# Substitutions in a minibinder against a head decoration protein

The target was the head decoration protein from Thermodesulfobacteriota.

Target sequence: MEETTLNQKTLIASDTYDPVLKKQTIGTGIDLIAGTILGRVTASRKLLAYAAASNDGSQNPVGVLMEDASAAASDVDAVVGFPGAYVKGNMIGLDQAGEDALEARGIIFI

Starting binder sequence: MKVYLDDNGIIVVEGAPKPLSDKAIEETFKKVEDKISKEEFLKYFNEGEPSKVKKQTITILSRKNGKVLASISFEVDGVKRSKLVKLIPN

A model of the two together, with the target as the first chain:
Amino acid sequence: MEETTLNQKTLIASDTYDPVLKKQTIGTGIDLIAGTILGRVTASRKLLAYAAASNDGSQNPVGVLMEDASAAASDVDAVVGFPGAYVKGNMIGLDQAGEDALEARGIIFI
Amino acid sequence: MKVYLDDNGIIVVEGAPKPLSDKAIEETFKKVEDKISKEEFLKYFNEGEPSKVKKQTITILSRKNGKVLASISFEVDGVKRSKLVKLIPN
Repeated sequence: MEETTLNQKTLIASDTYDPVLKKQTIGTGIDLIAGTILGRVTASRKLLAYAAASNDGSQNPVGVLMEDASAAASDVDAVVGFPGAYVKGNMIGLDQAGEDALEARGIIFI
Repeated sequence: MKVYLDDNGIIVVEGAPKPLSDKAIEETFKKVEDKISKEEFLKYFNEGEPSKVKKQTITILSRKNGKVLASISFEVDGVKRSKLVKLIPN
């Protein structure tokens, strides 16, 4: 490495409610960054960015992307956060309906 | 210090300094790079040519109970890649 930069972008909001982290398949579409709210496509079971207006299943949010996923040209595996507490201000694509739906899954935003 | 890849593809570094200050985090990543060649380190990302990596960004995602969850990101041929790393102090 020629140069190293240290940044702070806290995604995990609690030290007592540890997130469940698991590798998932991010479906081909666009490149996604950490903090993106994800929904699951019903037919393929792959994850895409949560989109409330879609009808393929990805309108139902299921988790939080924990690392960048370069999925523009192909599927990629990436770590996704499930039950846990996350920093609300650092989420991408989170709306009130998504927050309510994720809360029912034990995914809390603070 | 022990470095390995867990079942979820997260890089785990055990035996990091306590406490994990910003300086200690940077020094820990340098020690990992010194112990593992650039080619071996990039295997965790399934990336091609190490000589094309110009710089990296370490983003701290959580700093709880003395442990650090961070993301290492870099760009190869215009494609941004990242990997999660857990730093577990002594």

All structures and effects on binding described here were computed, and none was tested experimentally.

## 1. I60V

With I60V, the binder was predicted to bind just like its parent, the starting design. Ile60, in binder strand 3, packed against target Leu6 and Gln8 and made backbone hydrogen bonds with Asn7 and Lys9. Valine, a carbon smaller, lost Leu6 but kept the rest, while binder Phe41 lost contact with target Met1. Both side chains are β-branched and suit strands, which may explain the tolerance. The parent was retained.

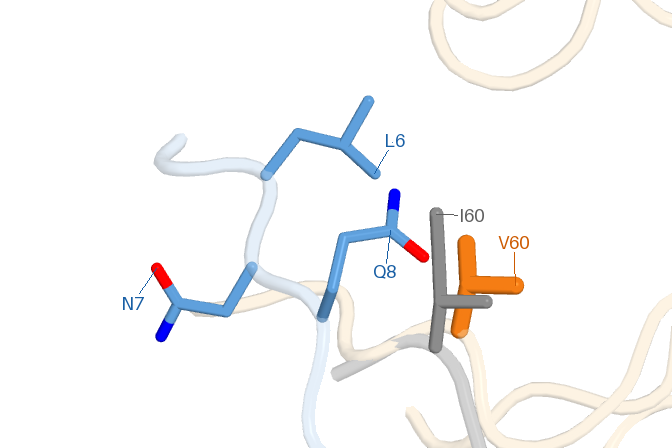
I60V beside target Leu6, Asn7 and Gln8, with the old side chain gray, the new one orange and target residues blue. The close-ups each come from a single predicted structure, whose polar contacts are dashed; only those that persist from model to model count as bonds in the text.

## 2. R63S

R63S spared predicted affinity and was not carried forward. Arg63, in binder strand 3, only grazed target Gln8, and serine made no lasting contact, so the long side chain probably contributed little. A few contacts elsewhere, including binder Asp22 against target Leu6, disappeared without apparent cost.

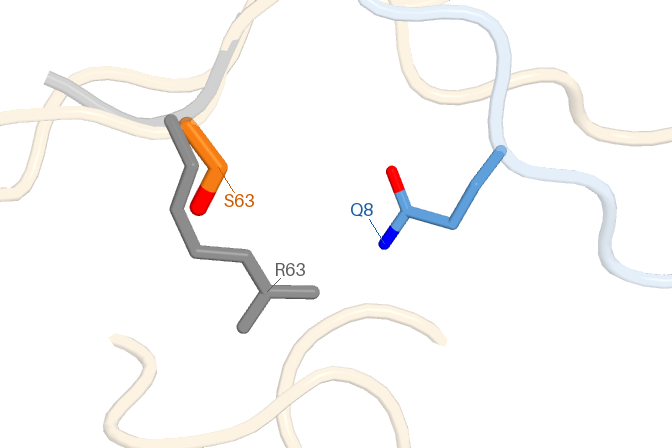
R63S shown with target Gln8.

## 3. L84E

L84E made the modeled binder less sticky toward the target and was discarded. Leu84, in binder strand 5, lay against target Met66, Glu67 and Val79, and its backbone hydrogen-bonded to Glu67. The variant could not be placed reliably on the target, so its contacts were unknown. A carboxylate would plausibly be unwelcome beside nonpolar side chains and another glutamate.

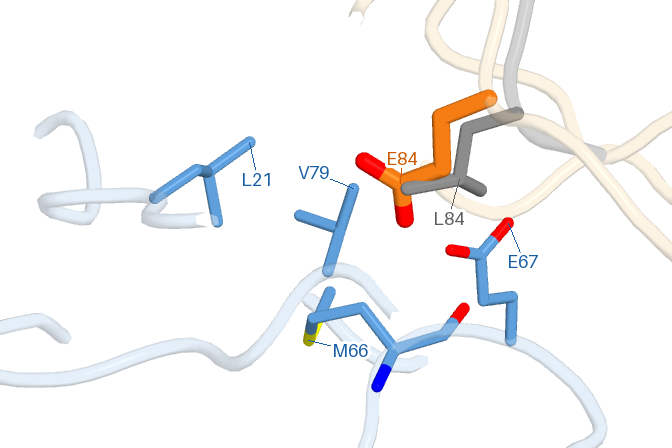
L84E with target Leu21, Met66, Glu67 and Val79.

## 4. Q56F

The Q56F substitution was neutral for predicted affinity, and the parent stayed. Gln56, in binder strand 3, packed against target Met1 and Thr4, hydrogen-bonded to Thr4, and paired its backbone with Glu3 and Thr5. Phenylalanine kept only the backbone pairing, which apparently sufficed in this parent.

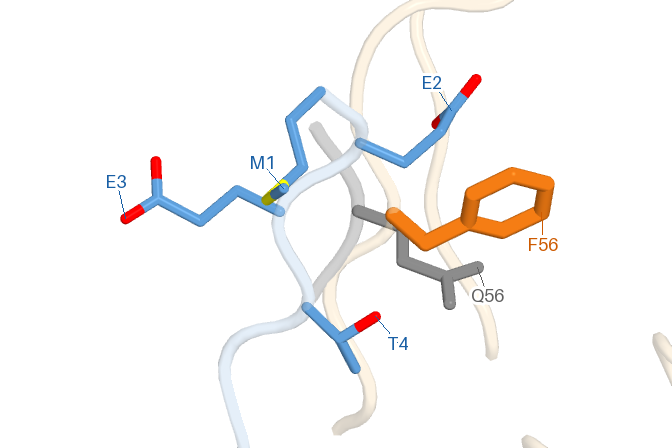
Q56F alongside target Met1, Glu2, Glu3 and Thr4.

## 5. K55R

The K55R variant was expected to bind as tightly as the parent and was not adopted. Lys55, in binder strand 3, rested against target Glu3, whereas arginine formed a salt bridge with it. Both residues offer a positive charge to this acidic neighbor, so the exchange probably added little.

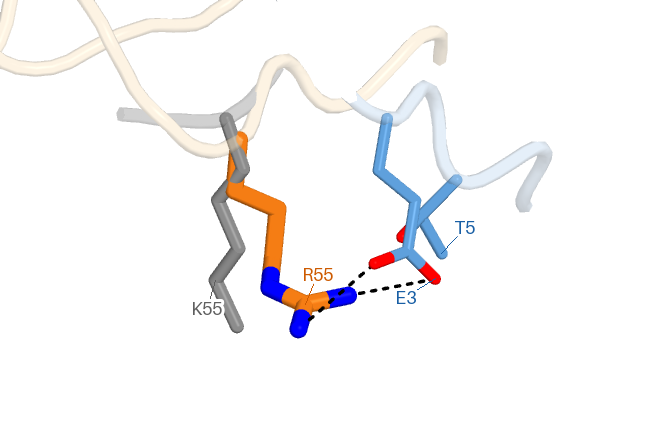
K55R with target Glu3 and Thr5.

## 6. E33Q

E33Q left computed affinity intact, and the parent stood. Glu33, in binder helix 1, scarcely reached target Met1, and glutamine found no stable partner. Elsewhere, binder Lys54 gained a backbone hydrogen bond with target Glu3, and binder Phe41 lost target Met1. Simply removing the charge seemed to achieve little.

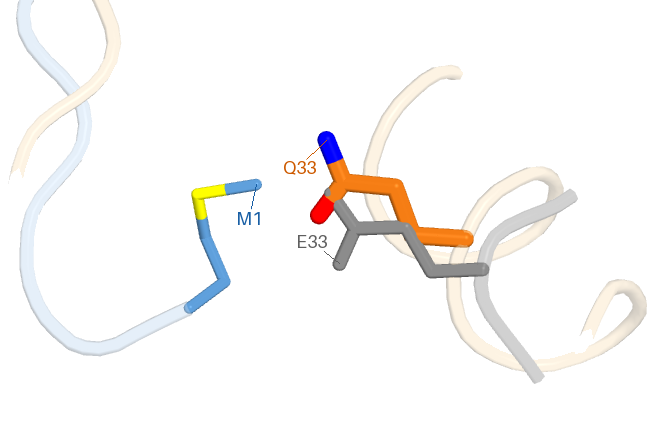
E33Q shown with target Met1.

## 7. E26R

E26R rendered the binder no more or less sticky in the prediction and was set aside. Glu26, in binder helix 1, packed against target Leu6. Arginine preserved that contact and added a hydrogen bond to the target's Thr4 backbone, but binder Gln56 lost its bonds to target Glu3 and Thr4. The gains and losses may have canceled.

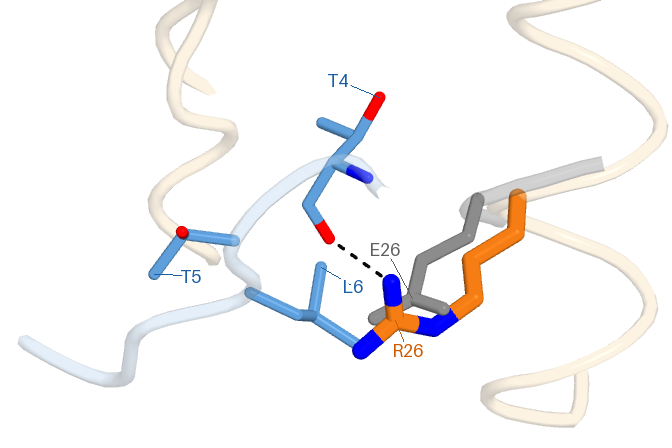
E26R near target Thr4, Thr5 and Leu6.

## 8. I58Q

The I58Q substitution had a neutral effect on modeled affinity and was not kept. Ile58, in binder strand 3, touched target Thr4 and Leu6 and paired its backbone with Thr5 and Asn7. Glutamine retained only the bond to Asn7, and binder Lys55 and Gln56 also lost contacts. The contacts did not explain why so much loss was tolerated.

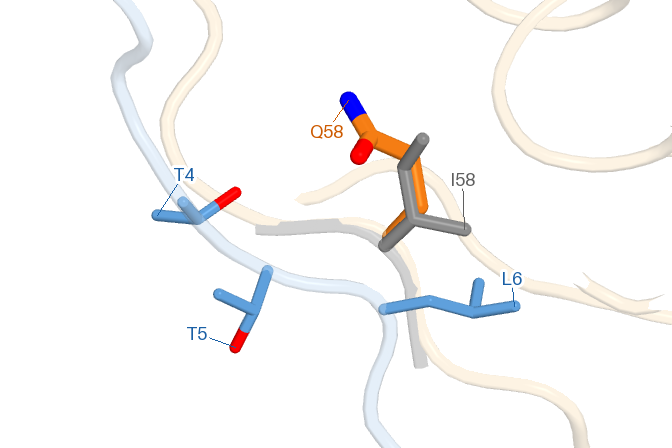
I58Q beside target Thr4, Thr5 and Leu6.

## 9. T57S

With T57S, predicted binding matched that of the parent, which was retained. Thr57, in binder strand 3, lay against target Thr5 and Asn7. Serine, lacking the methyl group, reached only Thr5, and binder Phe41, Val53 and Gln56 lost their packing with target Met1. These contacts appeared dispensable here.

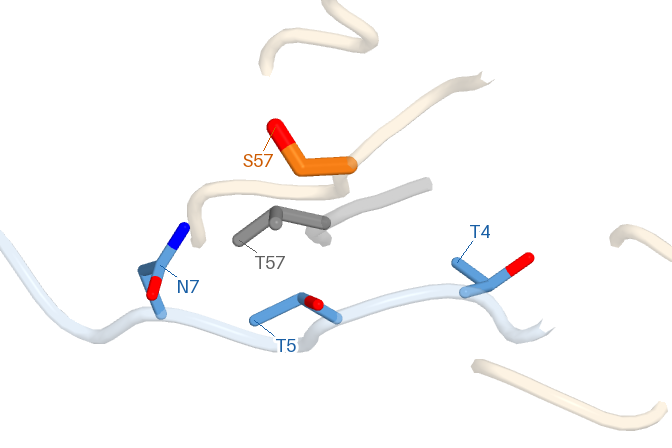
T57S with target Thr4, Thr5 and Asn7.

## 10. R63Y

R63Y spared predicted affinity without displacing the parent. Tyrosine gave up binder Arg63's glancing contact with target Gln8 and established nothing in its place. Since arginine, serine and tyrosine fared alike, this strand 3 side chain probably had little role in recognition.

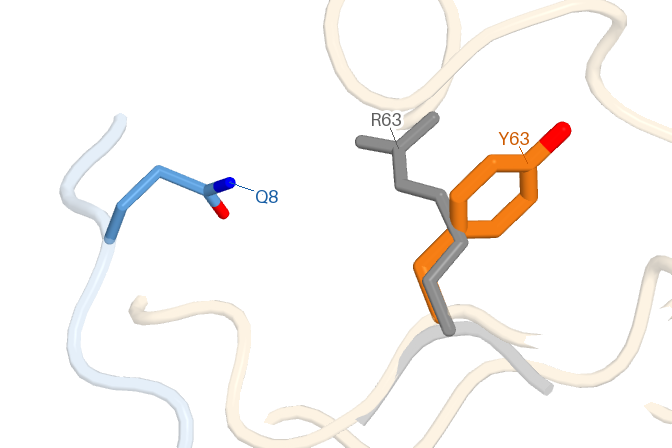
R63Y shown with target Gln8.

## 11. N65I

N65I left the modeled binder about as sticky as before and was not carried forward. Asn65, in a binder loop, hydrogen-bonded to the backbone of target Asp15. Isoleucine's side chain cannot make that bond and merely brushed Asp15. A new backbone bond between binder Lys54 and target Glu3 may have compensated, or the original bond may have been worth little.

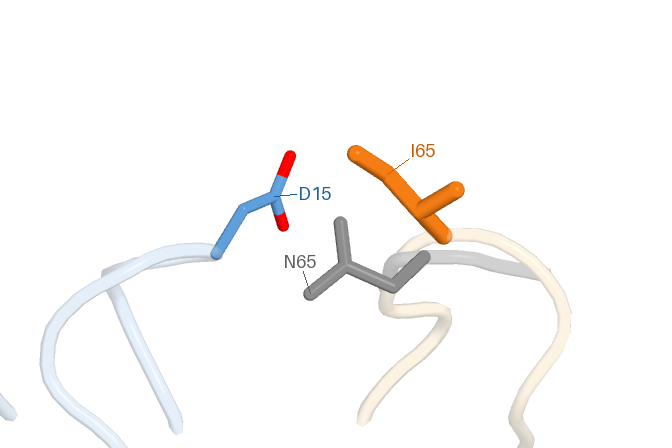
N65I near target Asp15.

## 12. L84Y

The L84Y substitution reduced predicted affinity, so leucine stayed. No dependable bound arrangement emerged to show what replaced binder Leu84's packing against target Met66, Glu67 and Val79. With both a charged and a larger aromatic residue faring worse, this site seemed to prefer an aliphatic side chain of moderate size.

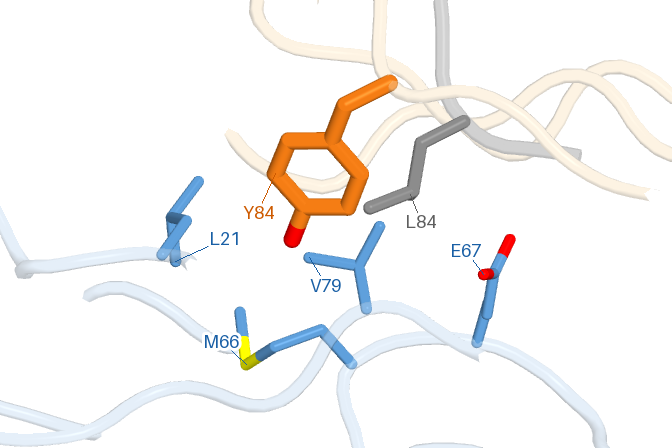
L84Y with target Leu21, Met66, Glu67 and Val79.

## 13. Q56P

The Q56P variant was predicted to bind much like the parent and was not adopted. Proline kept the backbone bond with target Thr5 but lost the one with Glu3, consistent with its lack of an amide hydrogen. Binder Gln56's side-chain contacts with target Met1 and Thr4 also vanished. This end of strand 3 appeared forgiving in the starting design.

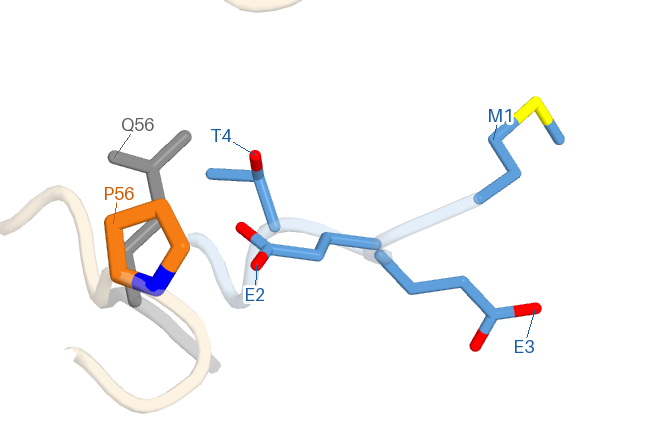
Q56P alongside target Met1, Glu2, Glu3 and Thr4.

## 14. L61Y

L61Y greatly boosted predicted affinity, and this variant became the parent. Leu61, in binder strand 3, packed against target Leu11 and made backbone hydrogen bonds with Leu11 and Ile12. Tyrosine preserved all of this and also reached target Ala34. Its broad ring probably covered nonpolar surface beyond leucine's reach while the paired backbone held it in position. Elsewhere, binder Leu69 gained contact with target Leu21, and binder Leu84 lost its packing against target Met66 and Glu67, so a wider adjustment may also have mattered.

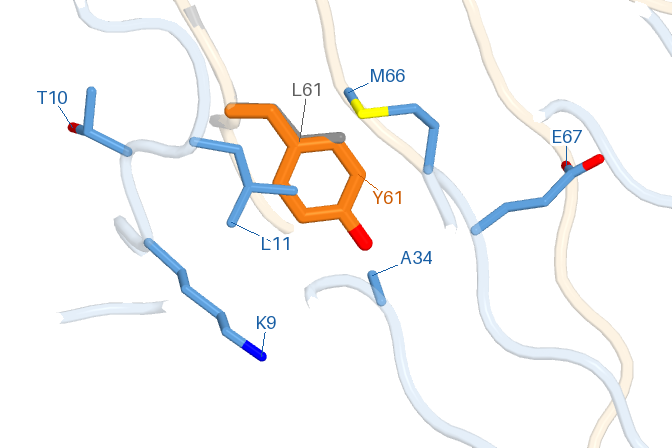
L61Y with target Lys9, Thr10, Leu11, Ala34, Met66 and Glu67.

## 15. E33Y

E33Y rendered the binder stickier in the prediction and joined L61Y in the parent. Binder Glu33 had no persistent target contact, whereas tyrosine reached from helix 1 to pack against target Met1. Aromatic rings associate well with methionine, which could explain why tyrosine helped where glutamine had not, although the parents differed. Binder Lys54 also gained packing with target Glu2, and binder Lys55 formed a salt bridge with target Glu3. Binder Ile10, however, lost target Leu21.

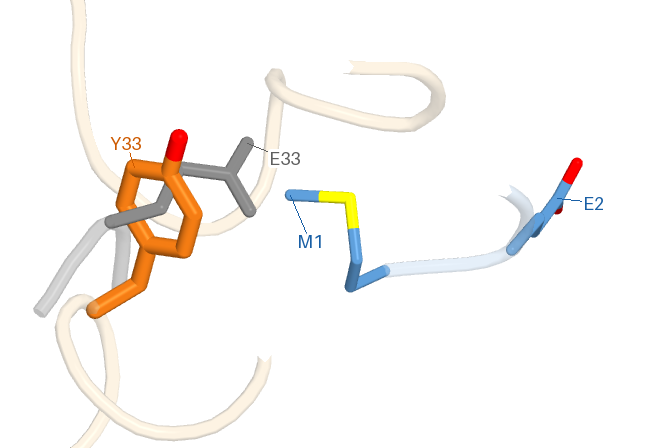
E33Y beside target Met1 and Glu2.

## 16. L42M

The L42M substitution enhanced computed affinity and was carried forward with both tyrosines. Neither leucine nor methionine at this position in binder helix 2 made a sustained target contact, but binder Ile10 regained its packing against target Leu21. The flexible methionine may have adjusted the binder's internal packing, though the contacts gave no direct explanation.

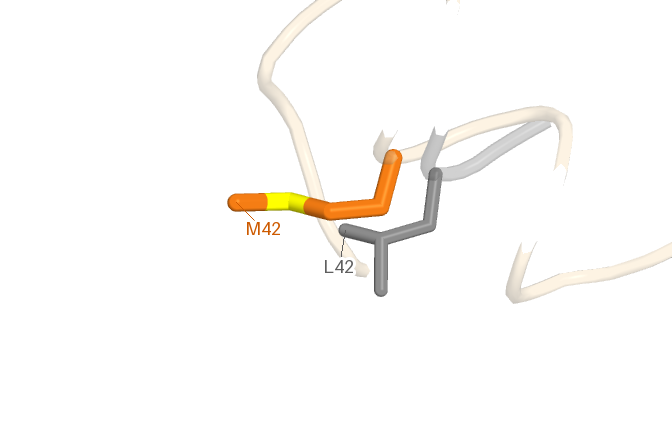
L42M, with no target residue near enough to be drawn.

## 17. Q56G

With Q56G, the binder was predicted to bind more loosely, so glutamine stayed. Glycine kept the backbone pairing with target Glu3 and Thr5 but lost the side-chain contacts with Met1 and Thr4. Binder Lys30 also lost target Thr4. Phenylalanine and proline had shed the same glutamine contacts without penalty, so the cost may have come from glycine's flexibility in a strand, or from the newer parent depending more on this region.

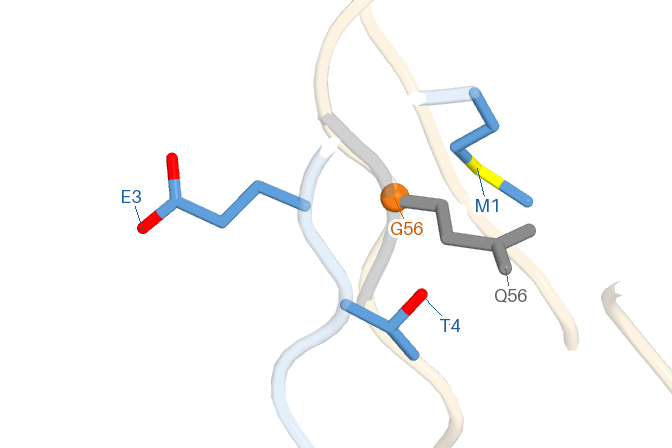
Q56G with target Met1, Glu3 and Thr4.

## 18. V53P

V53P compromised predicted affinity and was discarded. Val53, in the binder loop before strand 3, packed against target Met1, which proline only skimmed. Binder Lys30 lost target Thr4, while binder Lys54 gained a salt bridge with target Glu2. Proline's constrained backbone may have reshaped the loop and loosened the packing around the target's methionine.

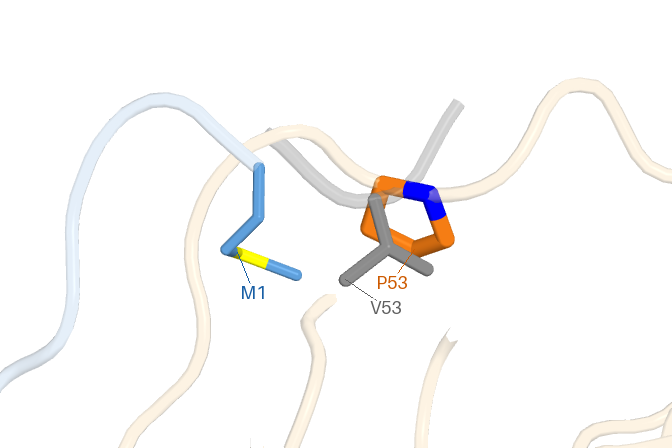
V53P near target Met1.

## 19. K83E

K83E made the modeled binder far less sticky, and the parent was retained. Lys83, in binder strand 5, had only marginal contact with target Glu67, and glutamate had none that persisted. Charges act at a distance, however, and the reversal may have introduced repulsion from target Glu67 and Asp68. Binder Glu26, Lys30 and Lys54 also lost packing against target Leu6, Thr4 and Glu2, respectively, although binder Ile58 gained target Thr4.

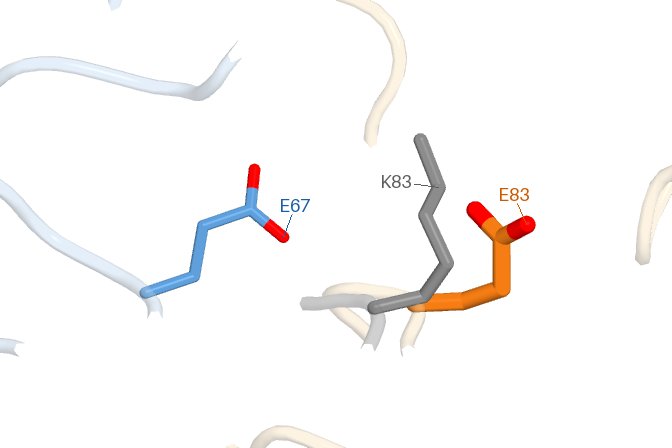
K83E shown with target Glu67.

## The resulting design and what the target favors

The best design combined L61Y, E33Y and L42M and was predicted to bind far more tightly than the starting binder, with a confidently modeled interface.

Final binder sequence: MKVYLDDNGIIVVEGAPKPLSDKAIEETFKKVYDKISKEEFMKYFNEGEPSKVKKQTITIYSRKNGKVLASISFEVDGVKRSKLVKLIPN

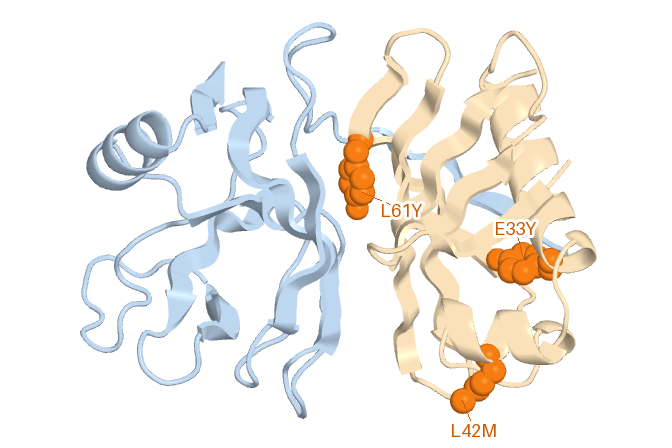
The final complex, with the target pale blue, the binder pale orange and side chains that differ from the start as orange spheres.

The predictions favored a binder whose strand 3 paired with the target's N-terminal stretch, from Glu3 to Ile12, through the backbones of binder positions 56, 58, 60 and 61. Many side-chain changes along this strand were tolerated. Gains came from tyrosine at binder position 61, reaching target Leu11 and Ala34, and tyrosine at binder position 33, against target Met1. Methionine at binder position 42 helped as well, presumably indirectly.

The models also favored keeping binder Leu84 against target Val79 and Glu67, binder Val53 against target Met1, and the positively charged binder Lys83 near target Glu67. The binder substitutions they disfavored were glutamate or tyrosine at 84, proline at 53, glycine at 56 and, most strongly, glutamate at 83.